Researcher: The site's landmark is a leucine on a loop of the target, the epsilon subunit of DNA polymerase III from Mycoplasmatota.

The target sequence is MNKENKFIVLDIETTGLNPKENEITEISAIKVIDGKIVDQFSTLVSIKGELPEFISRKTHITSDMLLNQPNIEQVMNEFNNFIQDFTLIGHNIKSFDLPFLNYHSIISIGKEITNEAIDTLALAREKLSLSRNKLGNVCSYFGIEYSEEQNHRAMQDVLCTWMVYQELGNIKSTKSKEQYSYHFDKPYTFENKPKLISLNEKSDKLAQFNIVLTGDMPYSRESIIQVIKQNGGIVQNNVILSTSYLVVGQMNNAPTTKYKKAKSLNKIIISFDTFLTFLKEQKILK

The starting 84-residue minibinder is MSKKELTLEESVEIVREAFKDNKEGQYLLEKFKAKNAGKEIITDEDWDAFEADQIEQAESSGGPFADTVAVILFGFDKLLEKAR

Predicted complex (target, then binder):
């Protein structure tokens, strides 16, 4: 079976987060064979419950638009025929769209969705250094036009997701730590972590930089701190108003109290890999 | 740190009781349990990791759920901070 060039790119809209308590209101998908869009699937879905007002405002789907639309049973029959055994692609598909689609497919027509899935949020987290990997931000990174005000309709998000997937395929992984066996979840161990070493015993190249570090990093924490201090930077224990940057180590974009504070104070958040590149550009590291 | 460490079971029970009438909170709690299955002790880093992950997922789903998730998870965080 040849699945490597056969994809379904999809997006859904719903009345809420939990599939068991909520309904699907829109499904949009394209079928891609050999890099070419060969078909599309787009439908609104009639619902039994009410459409929350804030959902209607953000999605531009109104209760009136859902009247006289096919019900979930009809839609799931058509959707399952459309997707065949193709690999499914979506942004956050593994945690949101697929659980929703599978639950309602099982409940309405007794059919499990077993297709393989590729999640562009997971790929973006792996391959990019963005602090926020929502679809619009990833699109901006690649120069793909995306209008959040105009385009919370599912088909536009599907097309953007397809373009994002293709661009992510052209990027080498930036998760160099996955090749190191020294990353331990807990407790943090510093055995076998190399030391980061500054080219300068003392400089002011990081003057005015107030830096908070969080997450696991592939060098000893003490050596990272030493490099920053040797070059005039300040390492802070907490994100505060004077903080310049939060540098996030590799841990599946795991949030910390520091991450939440940086987000709430609108501080710049960068990956450790981006920080290393900056240090090399500044001639602090080889 | 001088904070008390909580077991997974303790963390879940604290949150479950406070959010027993909030279906979205119950759903997020079940996701937390699944993500941390097998862990005995739940740290601040475990909660922070879950919180940022869920907020980013909500922002990435194309729906308007990020604020709802953020408010609920802020409530979780405050309850657990008090217990620790």
């Amino acid at each position: 079976m040849n699945k490597e060039n056969k994809f379904i790119v999809l997006d859904i809209e719903t009345t809420g987060l939990n599939p068991k308590e909520n309904e699907i209101t829109e499904i949009s998908a394209i079928k891609v064979i050999d890099g070419k869009i060969v078909d599309q699937f787009s439908t609104l879905v009639s619902i039994k419950g009410e459409l929350p007002e804030f959902i209607s405002r953000k999605t531009h789907i109104t209760s009136d638009m859902l009247l006289n639309q096919p019900n979930i049973e009809q839609v799931m029959n058509e959707f399952n025929n459309f997707i065949q055994d193709f690999t499914l692609i979506g942004h956050n598909i593994k945690s949101f769209d697929l659980p929703f689609l599978n639950y309602h497919s099982i409940i309405s027509i007794g059919k499990e969705i077993t297709n393989e899935a590729i999640d562009t949020l997971a790929l973006a987290r792996e391959k990019l250094s963005l602090s926020r990997n929502k679809l619009g931000n990833v699109c901006s990174y690649f120069g793909i036009e995306y209008s959040e005000e105009q385009n919370h309709r599912a088909m536009q998000d599907v097309l953007c997701t397809w373009m994002v997937y293709q661009e992510l395929g052209n990027i080498k992984s930036t998760k160099s730590k996955e090749q190191y066996s020294y990353h331990f979840d807990k407790p943090y161990t510093f055995e076998n972590k190399p030391k980061l070493i500054s080219l300068n015993e003392k400089s002011d190249k990081l003057a005015q930089f107030n830096i908070v570090l969080t997450g696991d990093m592939p060098y000893s924490r003490e050596s990272i701190i030493q490099v920053i201090k040797q070059n005039g930077g300040i390492v802070q224990n907490n994100v505060i108003l004077s903080t310049s940057y939060l540098v996030v180590g590799q841990m599946n974009n795991a949030p910390t109290t520091k991450y939440k504070k940086a987000k709430s104070l609108n501080k710049i958040i960068i990956s450790f890999d981006t920080f290393l590149t900056f240090l090399k550009e500044q001639k602090i590291l080889k | 740190m001088s904070k008390k460490e909580l077991t997974l079971e303790e963390s879940v029970e604290i949150v479950r009781e406070a959010f027993k009438d909030n279906k979205e909170g119950q759903y997020l709690l079940e996701k937390f349990k699944a993500k941390n299955a097998g862990k005995e002790i739940i740290t601040d880093e475990d909660w922070d990791a879950f919180e940022a992950d869920q907020i980013e997922q909500a922002e990435s789903s194309g729906g308007p759920f990020a604020d709802t998730v953020a408010v609920i998870l802020f409530g979780f965080d405050k309850l657990l901070e008090k217990a620790r």

How do they meet?

Modeller: The structures and binding effects here are all computed, not measured. Binder E24, Y27, F65 and V69 gather around that leucine, target L17. The binder's third helix lies against target N92, L121, R125 and R132.

Researcher: What do E24D, E51M, A52F and S60A do together?

Modeller: Predicted binding improves, making this mutant the incumbent. D24 still meets target L17, and A60, lacking serine's hydroxyl, stays against target L121. M51 and F52 make no consistent contact. The pose moves, and no single substitution can take the credit.

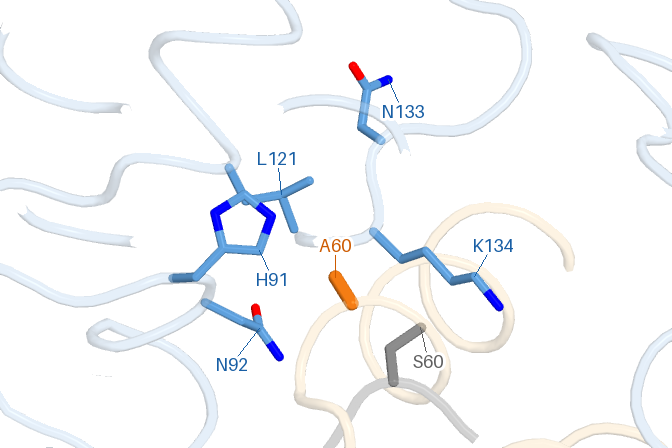
S60A near target N92 and L121, with the old side chain gray, the new one orange and target residues blue. Each close-up shows one of several predicted models, with close polar atoms joined by dashes; the text follows the consensus of the predictions, so the two can differ.

Researcher: And D48N, D53N, G62D and D67N?

Modeller: This mutant is a poorer predicted binder. On the third helix, D53's salt bridge to target R125 becomes a hydrogen bond. In the following loop, D62 pairs with target K134 but gives up glycine's backbone bond to target H152. Binder E59 also loses its bridge to target R132. The new charge pair may not repay those losses.

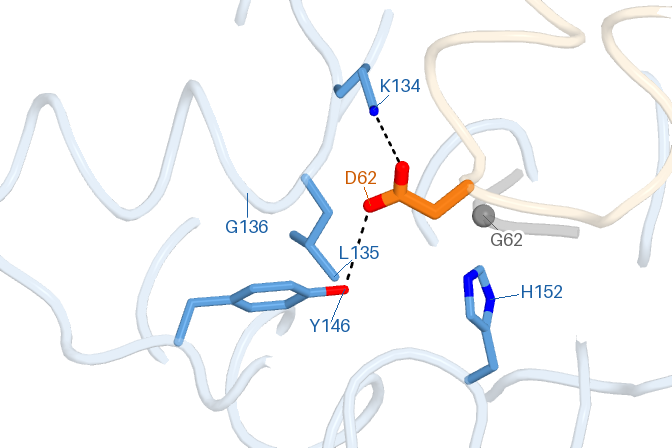
G62D with target K134, Y146 and H152.

Researcher: What about P64V, in that loop?

Modeller: Predicted affinity increases, and V64 joins the incumbent. Proline touches target F54, I55 and K58; valine keeps I55 and K58, while binder E56 regains packing against target N133. Removing proline's ring may let the loop settle better while keeping a nonpolar side chain.

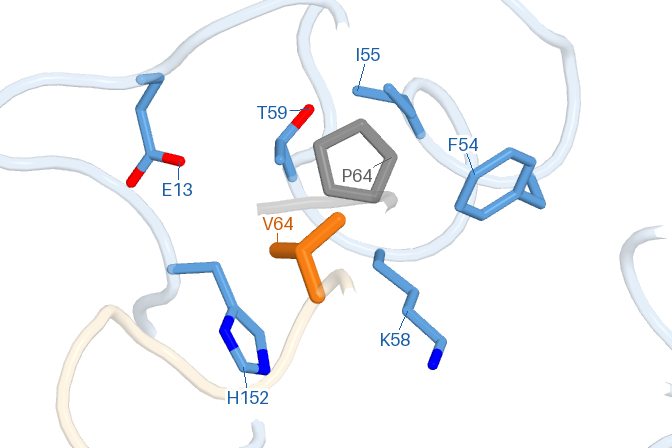
P64V beside target F54, I55 and K58.

Researcher: Y27R, G63Y, F65V and K78E?

Modeller: The set is predicted to be severely damaging. No reliable pose emerges, so the new contacts are unknown. In the incumbent, Y27 on the second helix covers target L17, N18 and P19, and loop residue F65 fills a largely nonpolar patch. Losing both rings is a plausible cause.

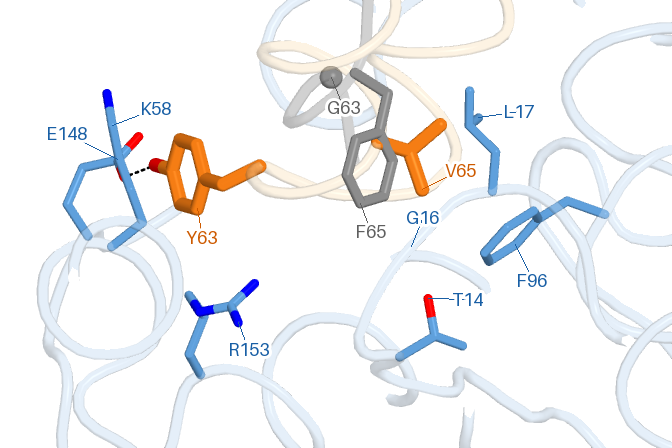
F65V and G63Y among target L17, K58 and F96.

Researcher: F65T alone?

Modeller: Predicted binding is much weaker. Phenylalanine reaches target T15, G16, L17, F54 and I55, whereas threonine retains only L17, and binder V64 slips off target K58. A small polar side chain apparently cannot fill this patch.

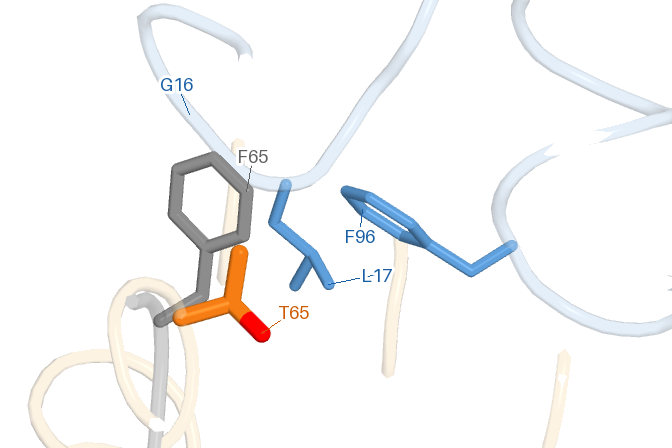
F65T near target G16, L17 and F96, with the old binder overlaid on the new pose.

Researcher: How about E56Y, Q57S, E59Y and K78E?

Modeller: Predicted affinity decreases sharply, and the binder cannot be placed with confidence. In the incumbent, E56 and E59 form salt bridges to target R125 and R132, while Q57 hydrogen-bonds to target N92. Tyrosines carry no charge to match those arginines, which may contribute.

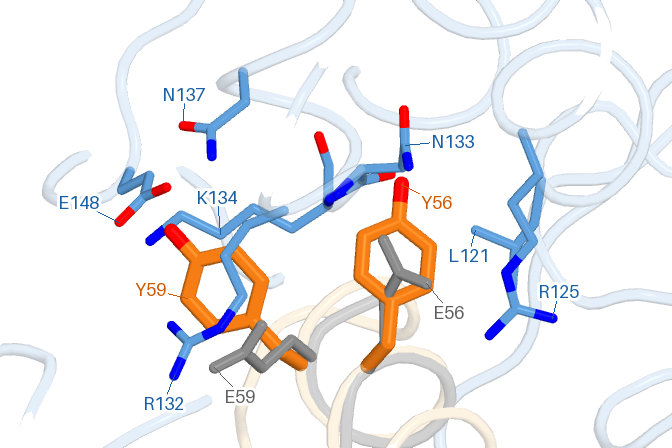
E56Y and E59Y near target R125, R132 and N133, with the mutant overlaid on the earlier pose.

Researcher: And E56N by itself?

Modeller: It is a far poorer predicted binder. From the third helix, glutamate packs against target L121, pairs with R125 and hydrogen-bonds to N133, including its backbone. Shorter, neutral asparagine only grazes target R125 and N253. Charge and reach probably both matter.

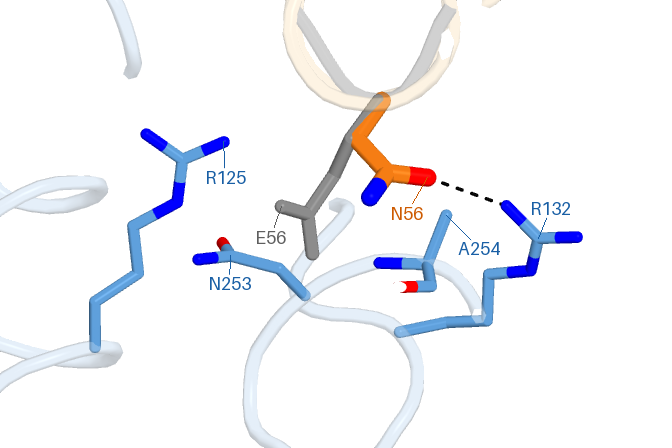
E56N with target R125 and N253, with the old binder overlaid on the new pose.

Researcher: Y27M, G62E, F65H and G75L?

Modeller: Predicted binding is greatly reduced, with no dependable pose to inspect. Both aromatic contacts with target L17 are altered. Histidine keeps a ring at binder position 65, but a smaller, more polar one that may suit the patch poorly.

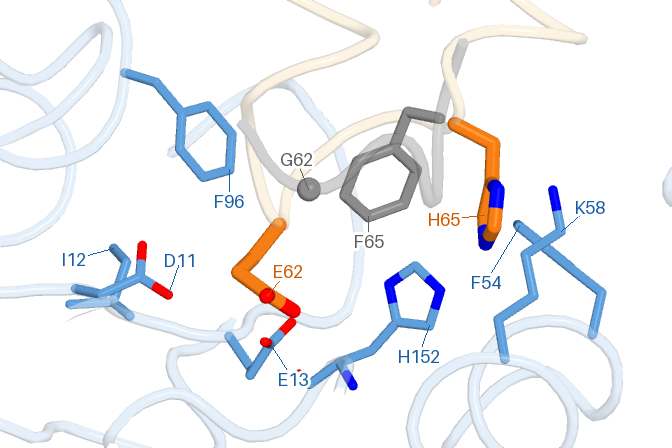
F65H and G62E near target E13, F54 and H152, with the mutant overlaid on the earlier pose.

Researcher: Y27F, G62L, D67Q and K78Q?

Modeller: Predicted affinity decreases. F27 keeps tyrosine's contacts with target L17, N18 and P19, but L62 loses the backbone bond to target H152. On the fourth helix, Q67 skims the target and Q78 meets target F209. Replacing glycine may disturb the loop, though that change is not isolated.

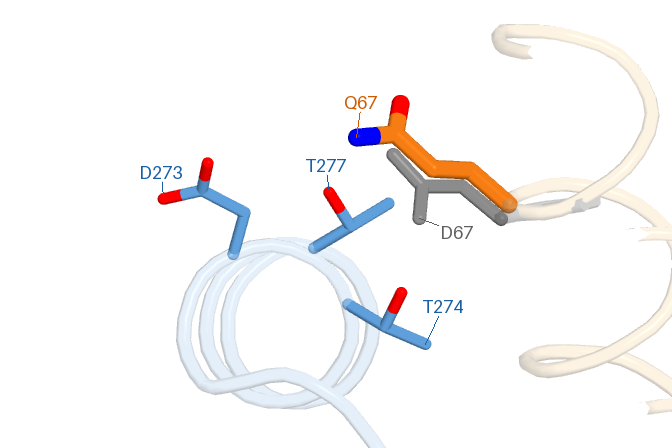
D67Q near target D273, T274 and T277, with the old binder overlaid on the new pose.

Researcher: What does F65L do?

Modeller: Predicted binding is weaker, though the drop is smaller than with threonine. Leucine holds target G16, L17 and F54 and adds F96, but lets go of T15 and I55. Hydrophobicity seems to help without replacing a broad, flat ring.

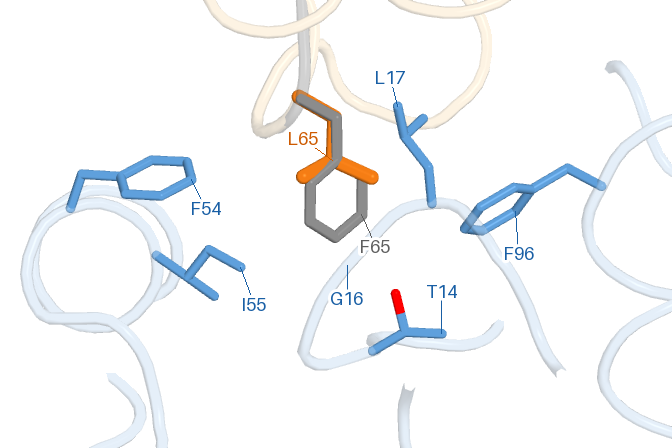
F65L among target L17, F54, I55 and F96, with the old binder overlaid on the new pose.

Researcher: A70Y, V71K, F74E and E81K, on the fourth helix?

Modeller: The combination is predicted to be advantageous and becomes the incumbent. None of the new side chains touches the target steadily, and F74's contact with target M251 disappears. In the shifted pose, binder M51 reaches target Y188, but the contacts do not clearly explain the gain.

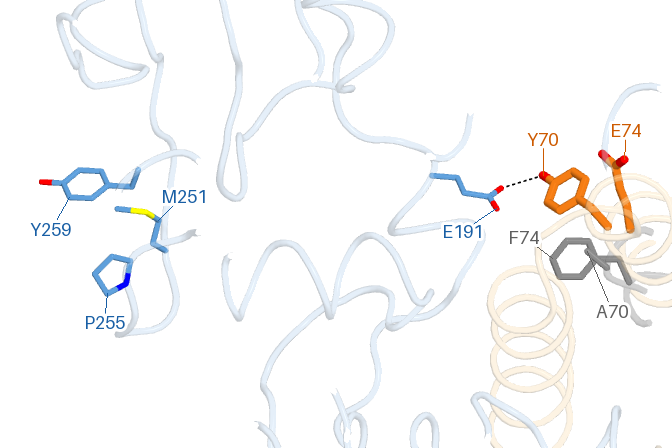
F74E and A70Y with target M251, P255 and Y259.

Researcher: D53H, A60V, V64M and F65Y?

Modeller: Predicted binding is far weaker, and the pose is unresolved. The mutant removes an acid paired with target R125, enlarges the residues facing target L121 and I55, and adds a hydroxyl to F65. Lost charge or crowding could be responsible.

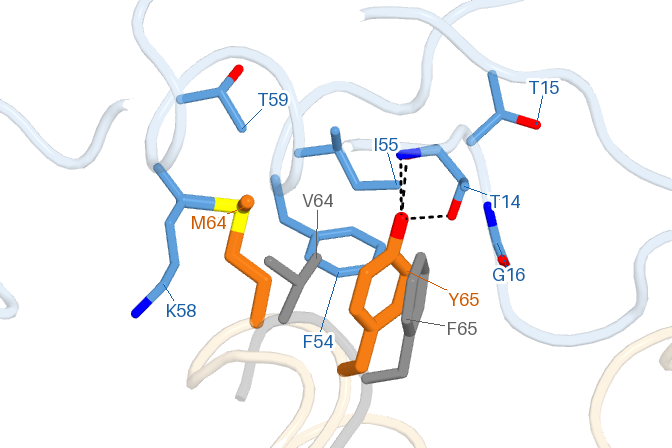
F65Y and V64M near target G16, F54, I55 and K58.

Researcher: F52M, E56M, Q57N and F65I?

Modeller: This set is predicted to be very damaging. M56 rests on target R132, abandoning glutamate's bonds to R125 and N133, and I65 misses target T15, F54 and I55. M52 trades target F184 for Y188, while N57 keeps its backbone bond to target N92. The losses at 56 and 65 resemble those of the single substitutions, making them likely causes.

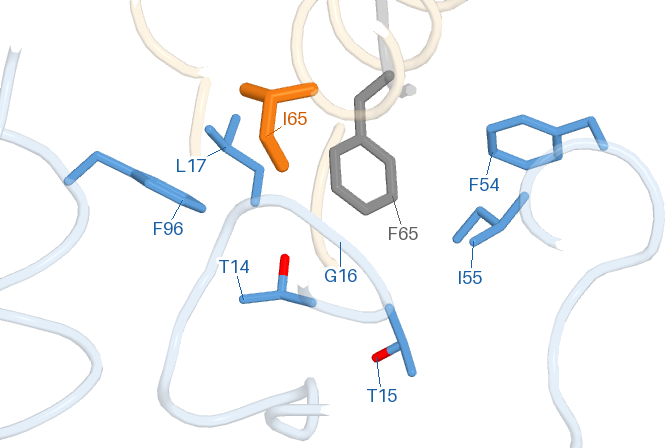
F65I with target G16, L17, F54 and F96.

Researcher: And A60S, restoring the starting residue?

Modeller: Predicted binding is reduced. Alanine nestles against target N92 and L121; serine keeps only L121, and binder M51 leaves target Y188. A methyl seems to suit this spot better than a hydroxyl, suggesting that S60A contributes to the earlier gain.

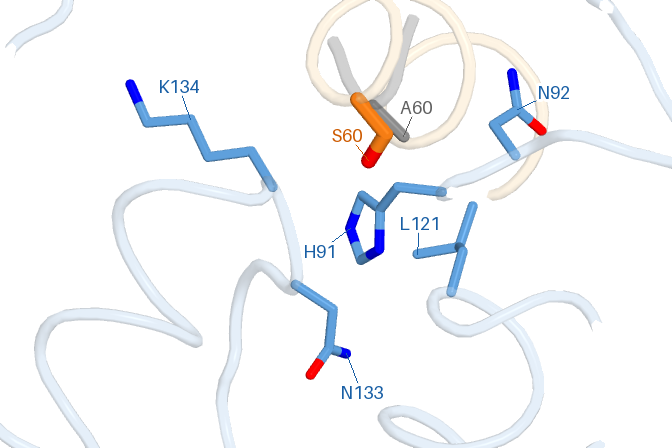
A60S beside target N92 and L121.

Researcher: Which design comes out best?

Modeller: The incumbent carrying E24D, E51M, A52F, S60A, P64V, A70Y, V71K, F74E and E81K is a far better predicted binder than the start, with a confidently modelled interface.

Its sequence is MSKKELTLEESVEIVREAFKDNKDGQYLLEKFKAKNAGKEIITDEDWDAFMFDQIEQAEASGGVFADTVYKILEGFDKLLKKAR

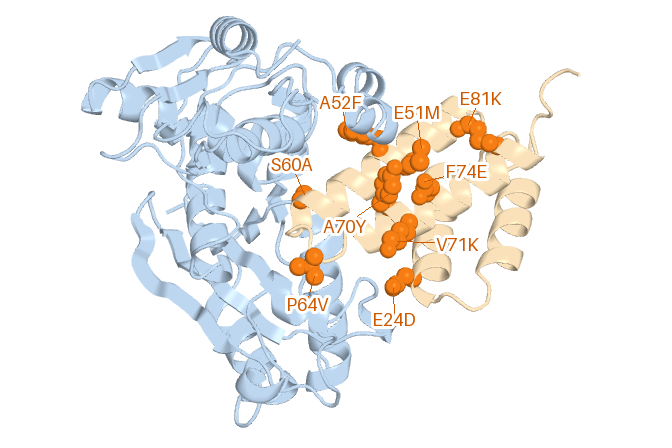
The final complex, with the target pale blue, the binder pale orange and side chains differing from the start as orange spheres.

Researcher: What does this target want?

Modeller: The predictions favor phenylalanine at binder position 65, spanning target L17, F54 and I55, and glutamate at 56, engaging target R125 and N133. They prefer alanine to serine at 60 and valine to proline at 64. With less certainty, since the evidence comes from combined substitutions, they favor an aromatic at 27, acids at 53 and 59 facing the target's arginines, and glycine at 62. They weigh against smaller or more polar side chains at 65, and against giving up glutamate's charge and reach at 56.